Interviewer: A lone phenylalanine sits on a loop in the binding site of our target, a TusA-related sulfurtransferase from Halobacteroidaceae.

The target sequence is MGYISLDFRPEITKAELAKLRKVASDMEAGQHLSITLERQDAHQADEILNILRENNYNCQTKGGHADDDFFIKAKKEDN

The starting minibinder, 76 residues long, is SRYRAYVPFNKAALKSGEFKPYIAETPGGDLVSIIRLEDGRFRVTIIDNDGRERAAILDEEQAARFIEEVERLLRQ

This is the structural model for those sequences.
Amino acid sequence: MGYISLDFRPEITKAELAKLRKVASDMEAGQHLSITLERQDAHQADEILNILRENNYNCQTKGGHADDDFFIKAKKEDN
Amino acid sequence: SRYRAYVPFNKAALKSGEFKPYIAETPGGDLVSIIRLEDGRFRVTIIDNDGRERAAILDEEQAARFIEEVERLLRQ
Repeated sequence: MGYISLDFRPEITKAELAKLRKVASDMEAGQHLSITLERQDAHQADEILNILRENNYNCQTKGGHADDDFFIKAKKEDN
Repeated sequence: SRYRAYVPFNKAALKSGEFKPYIAETPGGDLVSIIRLEDGRFRVTIIDNDGRERAAILDEEQAARFIEEVERLLRQ
């Protein structure tokens, strides 16, 4: 079982989104992806979720704890 | 921003057809992705810190030779 963890703190950049698109496209079905964001960047999660859904991922979000983190957990599904 | 991805890239996986994508960030922050295409060739992609993408395609012989040389260097 493969697992990839991406850390987009302290900010989400165009380069990081380009890398995400490549990771999302190139990951094998059944692999899991975890993305960490700053809580104040949670509104940008929609773009990330769109990228993942376009690549057939099943996604869920988890709000940060008392700390400032926000998480996206995703699994790439078969087509 | 740091991320880590580890998928073994080795001769056994190449021969068995069980090759999984290799996706990793270099120390300099570049993304390296290596996948096996449906025709058996391999696409190596690098995305730099400006988001610029470059790719090369290796046939199976070139990929196998690359693995052999990396393994040899690592055993030094």

What evidence do we have?

Designer: Every structure and outcome comes from computational prediction, and no binding has been measured. Each variant mutates the binder and is compared with the reference, the best design so far.

Interviewer: What happens with isoleucine 23 to leucine and isoleucine 47 to glutamate?

Designer: The variant is predicted to bind worse and has no reliable placement. In the reference, binder Ile23 touches target Ile4, Asp26 and Met27, while binder Ile47 lies against target Ala18, Lys19 and Lys22. Glutamate complements lysine's charge but may suit its hydrocarbon stem poorly.

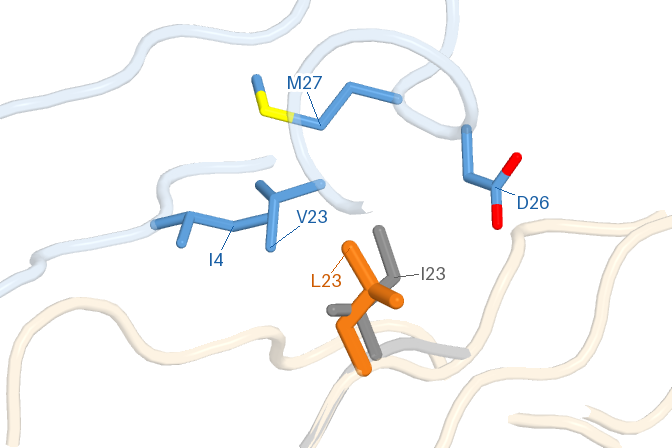
Isoleucine 23 to leucine on the reference pose, old side chain gray and new orange, with target Ile4, Val23, Asp26 and Met27 in blue. Throughout, dashed lines are the polar contacts of just the one model drawn; only those that persist from model to model count as bonds in the text.

Interviewer: And lysine 20 to glutamine, glutamate 25 to valine and isoleucine 47 to arginine?

Designer: That underperforms in silico, with an uncertain pose. Binder positions 20 and 25 only graze the target, so I suspect Arg47, which would bring positive charge beside two target lysines.

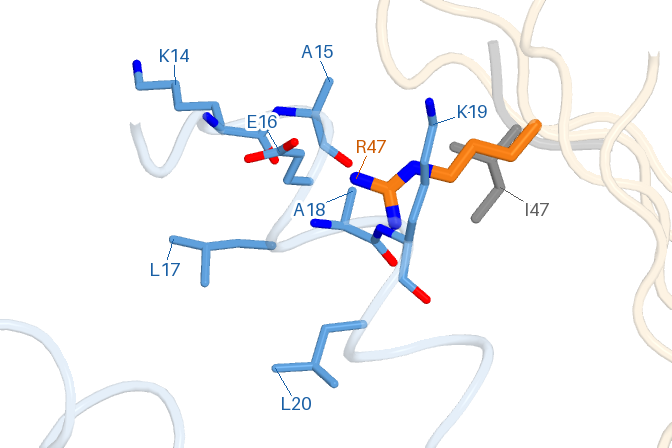
Isoleucine 47 to arginine on the reference pose, near target Ala18 and Lys19.

Interviewer: What about arginine 4 to glutamine, phenylalanine 19 to glycine and glutamate 25 to asparagine?

Designer: Predicted binding is worse, and no clear complex emerges. The original residues have little or no target contact, so the interface doesn't explain it. Glycine might loosen the binder's own fold.

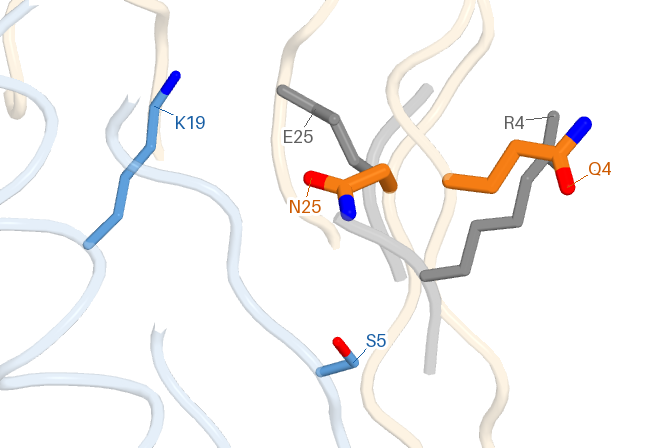
Arginine 4 to glutamine and glutamate 25 to asparagine on the reference pose, with target Ser5 and Lys19.

Interviewer: Arginine 2 to lysine, tyrosine 3 to aspartate and glutamate 53 to arginine?

Designer: This underperforms in silico and cannot be placed confidently. Binder Tyr3 normally covers target Ile4, Leu6 and Val23, a greasy patch unlikely to welcome aspartate. Reversing binder Glu53's charge would also remove its salt bridge to target Lys22.

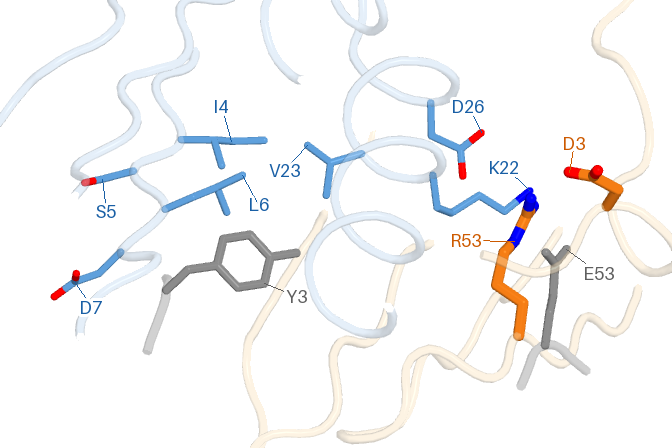
Tyrosine 3 to aspartate and glutamate 53 to arginine on the reference pose, with target Ile4, Leu6 and Lys22.

Interviewer: How about arginine 2 to serine, phenylalanine 19 to leucine and arginine 43 to glutamate?

Designer: It is predicted to bind worse, without a dependable pose. Binder Arg43 forms a salt bridge with target Asp26, despite lying near target Lys22. Glutamate could relieve repulsion from the lysine only to repel the aspartate.

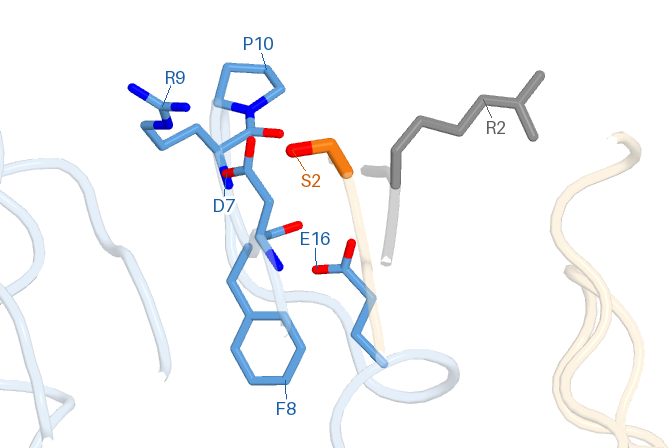
Arginine 2 to serine on the reference pose, near target Asp7, Phe8 and Glu16.

Interviewer: Serine 1 to isoleucine, tyrosine 3 to phenylalanine and asparagine 49 to threonine?

Designer: Predicted binding is about the same, so the reference stays. Hydrogen bonds to target Glu16 and Lys19 disappear, but binder Ile1 still touches that glutamate, and binder Phe3 keeps target Leu6 and Val23. Those bonds may be dispensable, or their loss offset.

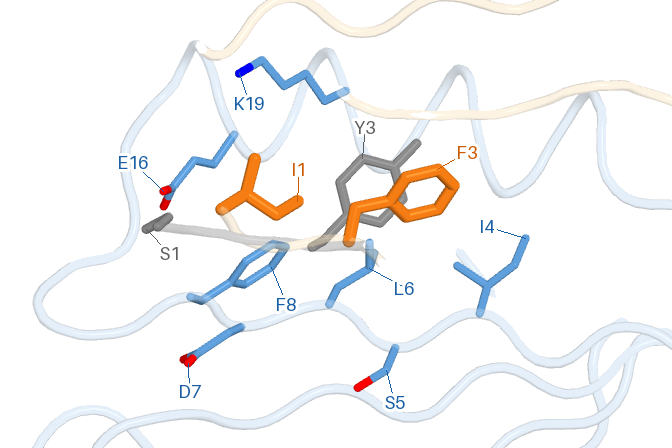
Tyrosine 3 to phenylalanine and serine 1 to isoleucine, with target Leu6, Glu16 and Lys19.

Interviewer: What about arginine 2 to tryptophan, tyrosine 3 to methionine and isoleucine 47 to valine?

Designer: This is predicted to bind far better and becomes the reference. Binder Trp2 keeps the backbone hydrogen bond to target Asp7 and adds packing against target Leu6, Phe8, Glu16, Lys19 and Leu20. Binder Met3 covers target Ile4 and Leu6, binder Val47 retains isoleucine's contacts, and binder Arg4 gains a salt bridge to target Asp7. Burying the broad indole ring plausibly helps, though no mutation is isolated.

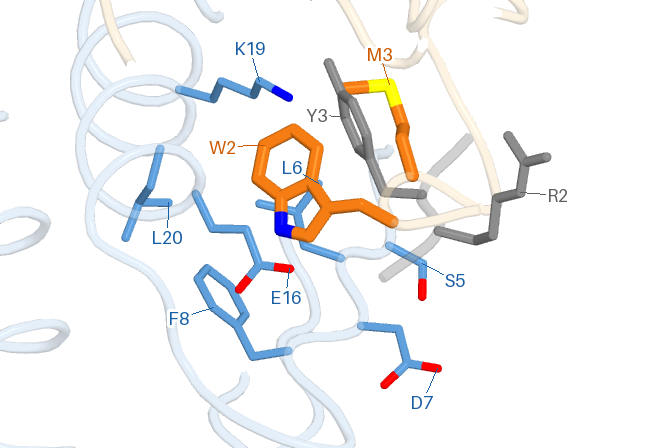
Arginine 2 to tryptophan and tyrosine 3 to methionine, with target Leu6, Phe8, Glu16 and Lys19.

Interviewer: Proline 21 to leucine and glutamate 60 to arginine?

Designer: The pair underperforms badly in silico, leaving the pose unresolved. Binder Pro21 rests on target Glu28, while binder Glu60 sits in a helix without steady target contact. That doesn't tell us which mutation is responsible.

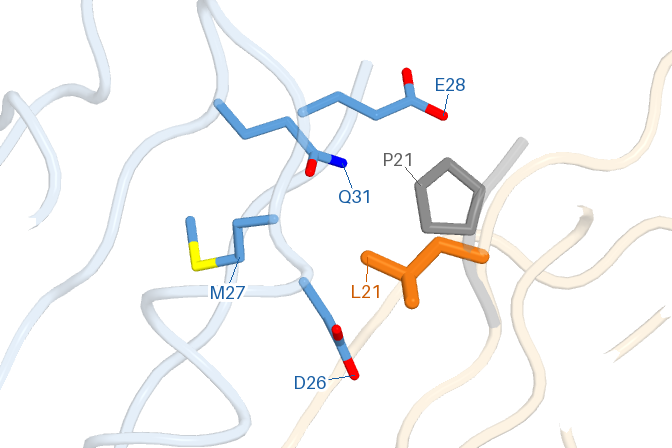
Proline 21 to leucine, near target Asp26, Met27 and Glu28.

Interviewer: And tyrosine 6 to histidine with leucine 31 to methionine?

Designer: Binding is predicted to be far worse, with no trustworthy arrangement. Binder Tyr6 only brushes the target, but Leu31 reaches from the binder's second strand to target Lys19, Lys22 and Val23. Branched leucine may fit that helix face better than flexible methionine.

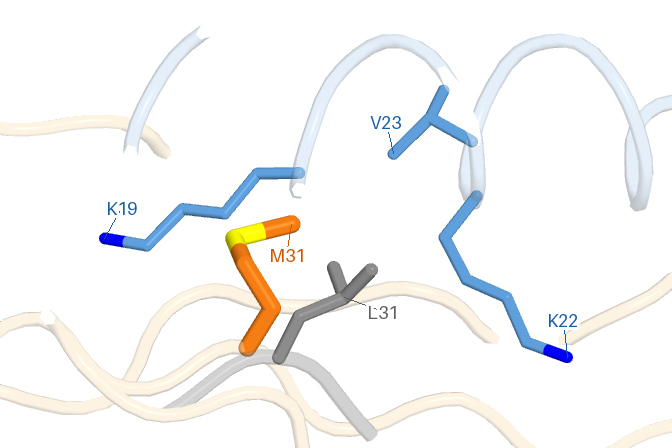
Leucine 31 to methionine, with target Lys19, Lys22 and Val23.

Interviewer: Lysine 11 to arginine, proline 21 to leucine and alanine 55 to serine?

Designer: This is also predicted to bind far worse, and its placement is doubtful. Of the original residues, only binder Pro21 steadily touches the target, but its replacement again has company, so the cause stays open.

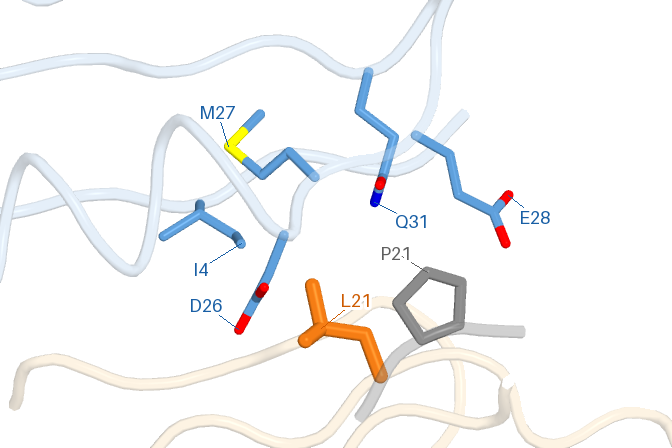
Proline 21 to leucine, with target Ile4, Asp26, Met27 and Glu28.

Interviewer: What of tryptophan 2 to leucine and valine 47 to glutamate?

Designer: In silico it underperforms by a wide margin, with no settled pose. Leucine would cover less surface around target Leu6 and Phe8, while glutamate would put charge where valine meets target Ala18 and the neighboring lysines. Either could hurt.

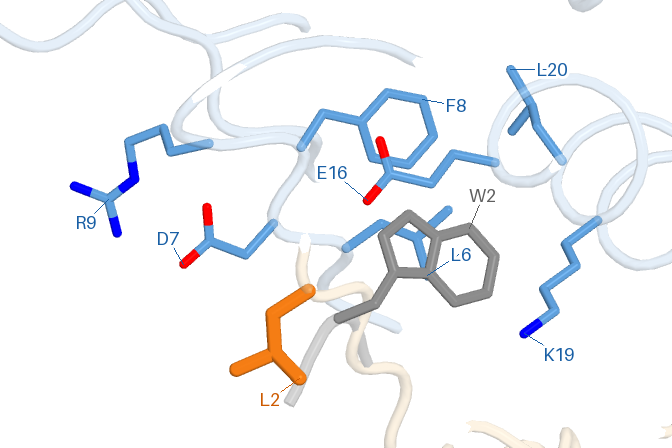
Tryptophan 2 to leucine, with target Leu6, Phe8, Glu16 and Lys19.

Interviewer: Asparagine 10 to aspartate and proline 21 to leucine?

Designer: This outperforms the reference in silico, and both mutations carry forward. Binder Leu21 lies against target Asp26 and Met27, where proline touched target Glu28. Binder Ile23 shifts to target Val23, and binder Ala5 gains a backbone hydrogen bond with target Ser5. Binder position 10 makes no steady contact before or after. Since Leu21 also appears in two much poorer variants, its value seems to depend on the accompanying mutations.

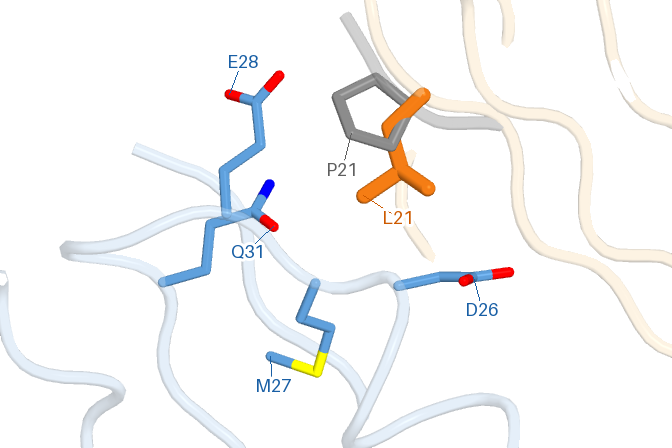
Proline 21 to leucine, beside target Asp26, Met27, Glu28 and Gln31.

Interviewer: How about serine 1 to leucine, lysine 20 to methionine and glycine 51 to serine?

Designer: The variant is predicted to bind far worse. Binder Met20 keeps contact with target Glu28, and binder Ser51 adds hydrogen bonding to the target backbone. But binder Leu1 takes over target Leu6, Phe8 and Glu16, which binder Trp2 loses. The two neighbors appear to compete for one patch.

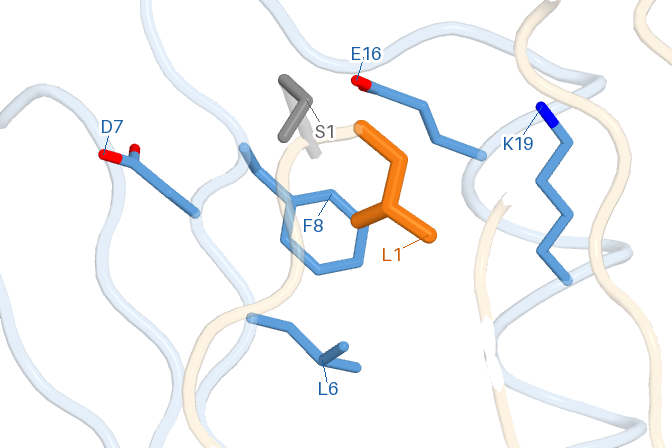
Serine 1 to leucine, with the old binder laid onto the new pose, near target Leu6, Phe8 and Glu16.

Interviewer: Serine 16 to arginine and alanine 55 to serine?

Designer: It underperforms heavily in silico. Neither binder position steadily touches the target before or after, and salt bridges to target Lys19 and Lys22 even appear elsewhere. The contacts don't account for this result.

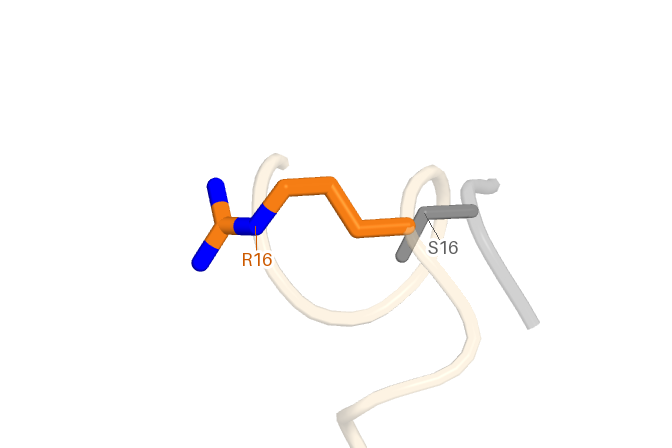
Serine 16 to arginine, with no target residue close enough to show.

Interviewer: Tryptophan 2 to methionine, arginine 4 to alanine and valine 7 to tyrosine?

Designer: Predicted binding is far worse, and the complex is poorly defined. The binder gives up its indole and the side chain that pairs with target Asp7, while adding bulk where valine meets target Gly2. Any of these could unsettle its N-terminal segment.

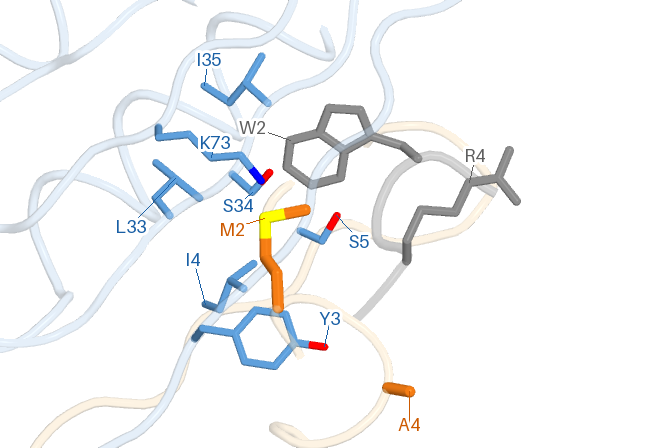
Tryptophan 2 to methionine and arginine 4 to alanine on the reference pose, with target Tyr3, Ile4 and Ser5.

Interviewer: And valine 7 to leucine, serine 33 to lysine and isoleucine 35 to asparagine?

Designer: That is predicted to bind far worse, with no convincing pose. Binder Ser33 hydrogen-bonds to target Asp26, and binder Ile35 leans on the same residue. Lysine offers an attractive charge but may be too long for the space.

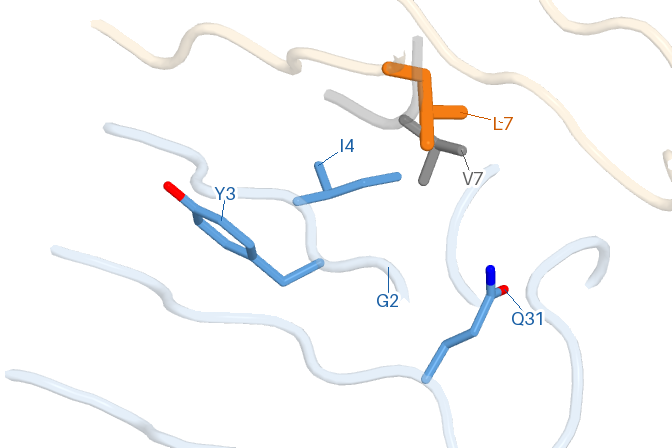
Valine 7 to leucine on the reference pose, near target Gly2, Tyr3 and Ile4.

Interviewer: Serine 33 to proline and aspartate 50 to asparagine?

Designer: The variant greatly underperforms in silico, and its position is uncertain. Binder Asp50 only skims target Ala15, so proline is the likelier cause: it removes the hydroxyl facing target Asp26 and tends to disrupt strands.

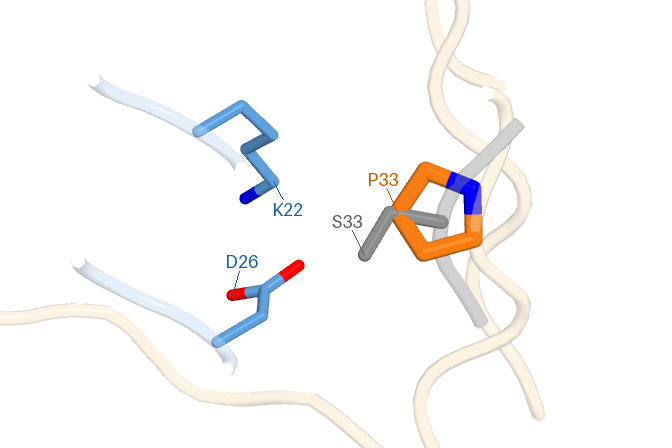
Serine 33 to proline on the reference pose, with target Lys22 and Asp26.

Interviewer: Methionine 3 to phenylalanine, alanine 5 to glycine and isoleucine 23 to tyrosine?

Designer: It is predicted to bind much worse and lacks a reliable pose. Binder Met3 and Ile23 both touch target Ile4, so two aromatic rings might crowd it. Glycine could also loosen the backbone pairing with target Ser5.

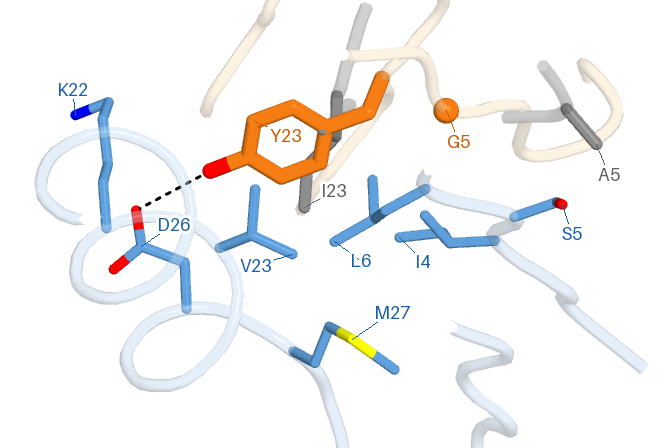
Isoleucine 23 to tyrosine and alanine 5 to glycine, with target Ile4, Ser5 and Val23.

Interviewer: What about alanine 5 to serine and isoleucine 23 to methionine?

Designer: This sharply underperforms in silico. Binder Ser5 keeps alanine's contacts, and binder Met23 adds target Met27 to isoleucine's. The contacts offer no explanation, and they show that extra packing needn't improve a prediction.

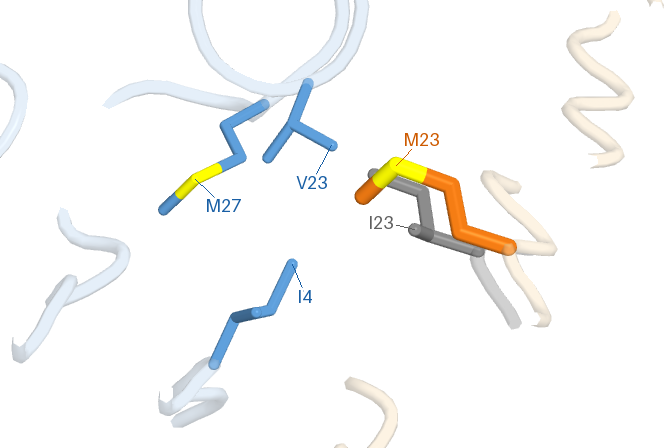
Isoleucine 23 to methionine, with target Ile4, Val23 and Met27.

Interviewer: Which design comes out best overall?

Designer: The one combining arginine 2 to tryptophan, tyrosine 3 to methionine, asparagine 10 to aspartate, proline 21 to leucine and isoleucine 47 to valine. It is predicted to bind far better than the start, with a confidently modelled interface.

Its sequence is SWMRAYVPFDKAALKSGEFKLYIAETPGGDLVSIIRLEDGRFRVTIVDNDGRERAAILDEEQAARFIEEVERLLRQ

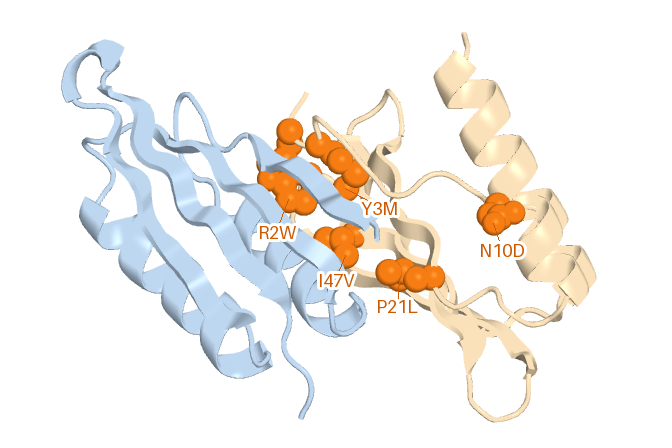
The final complex, target pale blue and binder pale orange, with side chains that differ from the start as orange spheres.

Interviewer: So what does this target want from a binder?

Designer: The predictions favor an N-terminal segment whose backbone pairs with target Ser5 and Asp7. Along it, they favor tryptophan at binder position 2 against target Leu6 and Phe8, a hydrophobic residue such as methionine at binder position 3, and binder Arg4 opposite target Asp7.

Along the binder's strands, they favor aliphatic Leu21, Ile23, Leu31 and Val47 over the target's helix and adjoining surface, with the binder's small, polar Ser33 and nonpolar Ile35 meeting target Asp26.

They disfavor binders with charge at 3 or 47, a competing leucine at 1, glutamate at 43, or lysine or proline at 33. Because every variant combines mutations, each of these preferences remains an inference.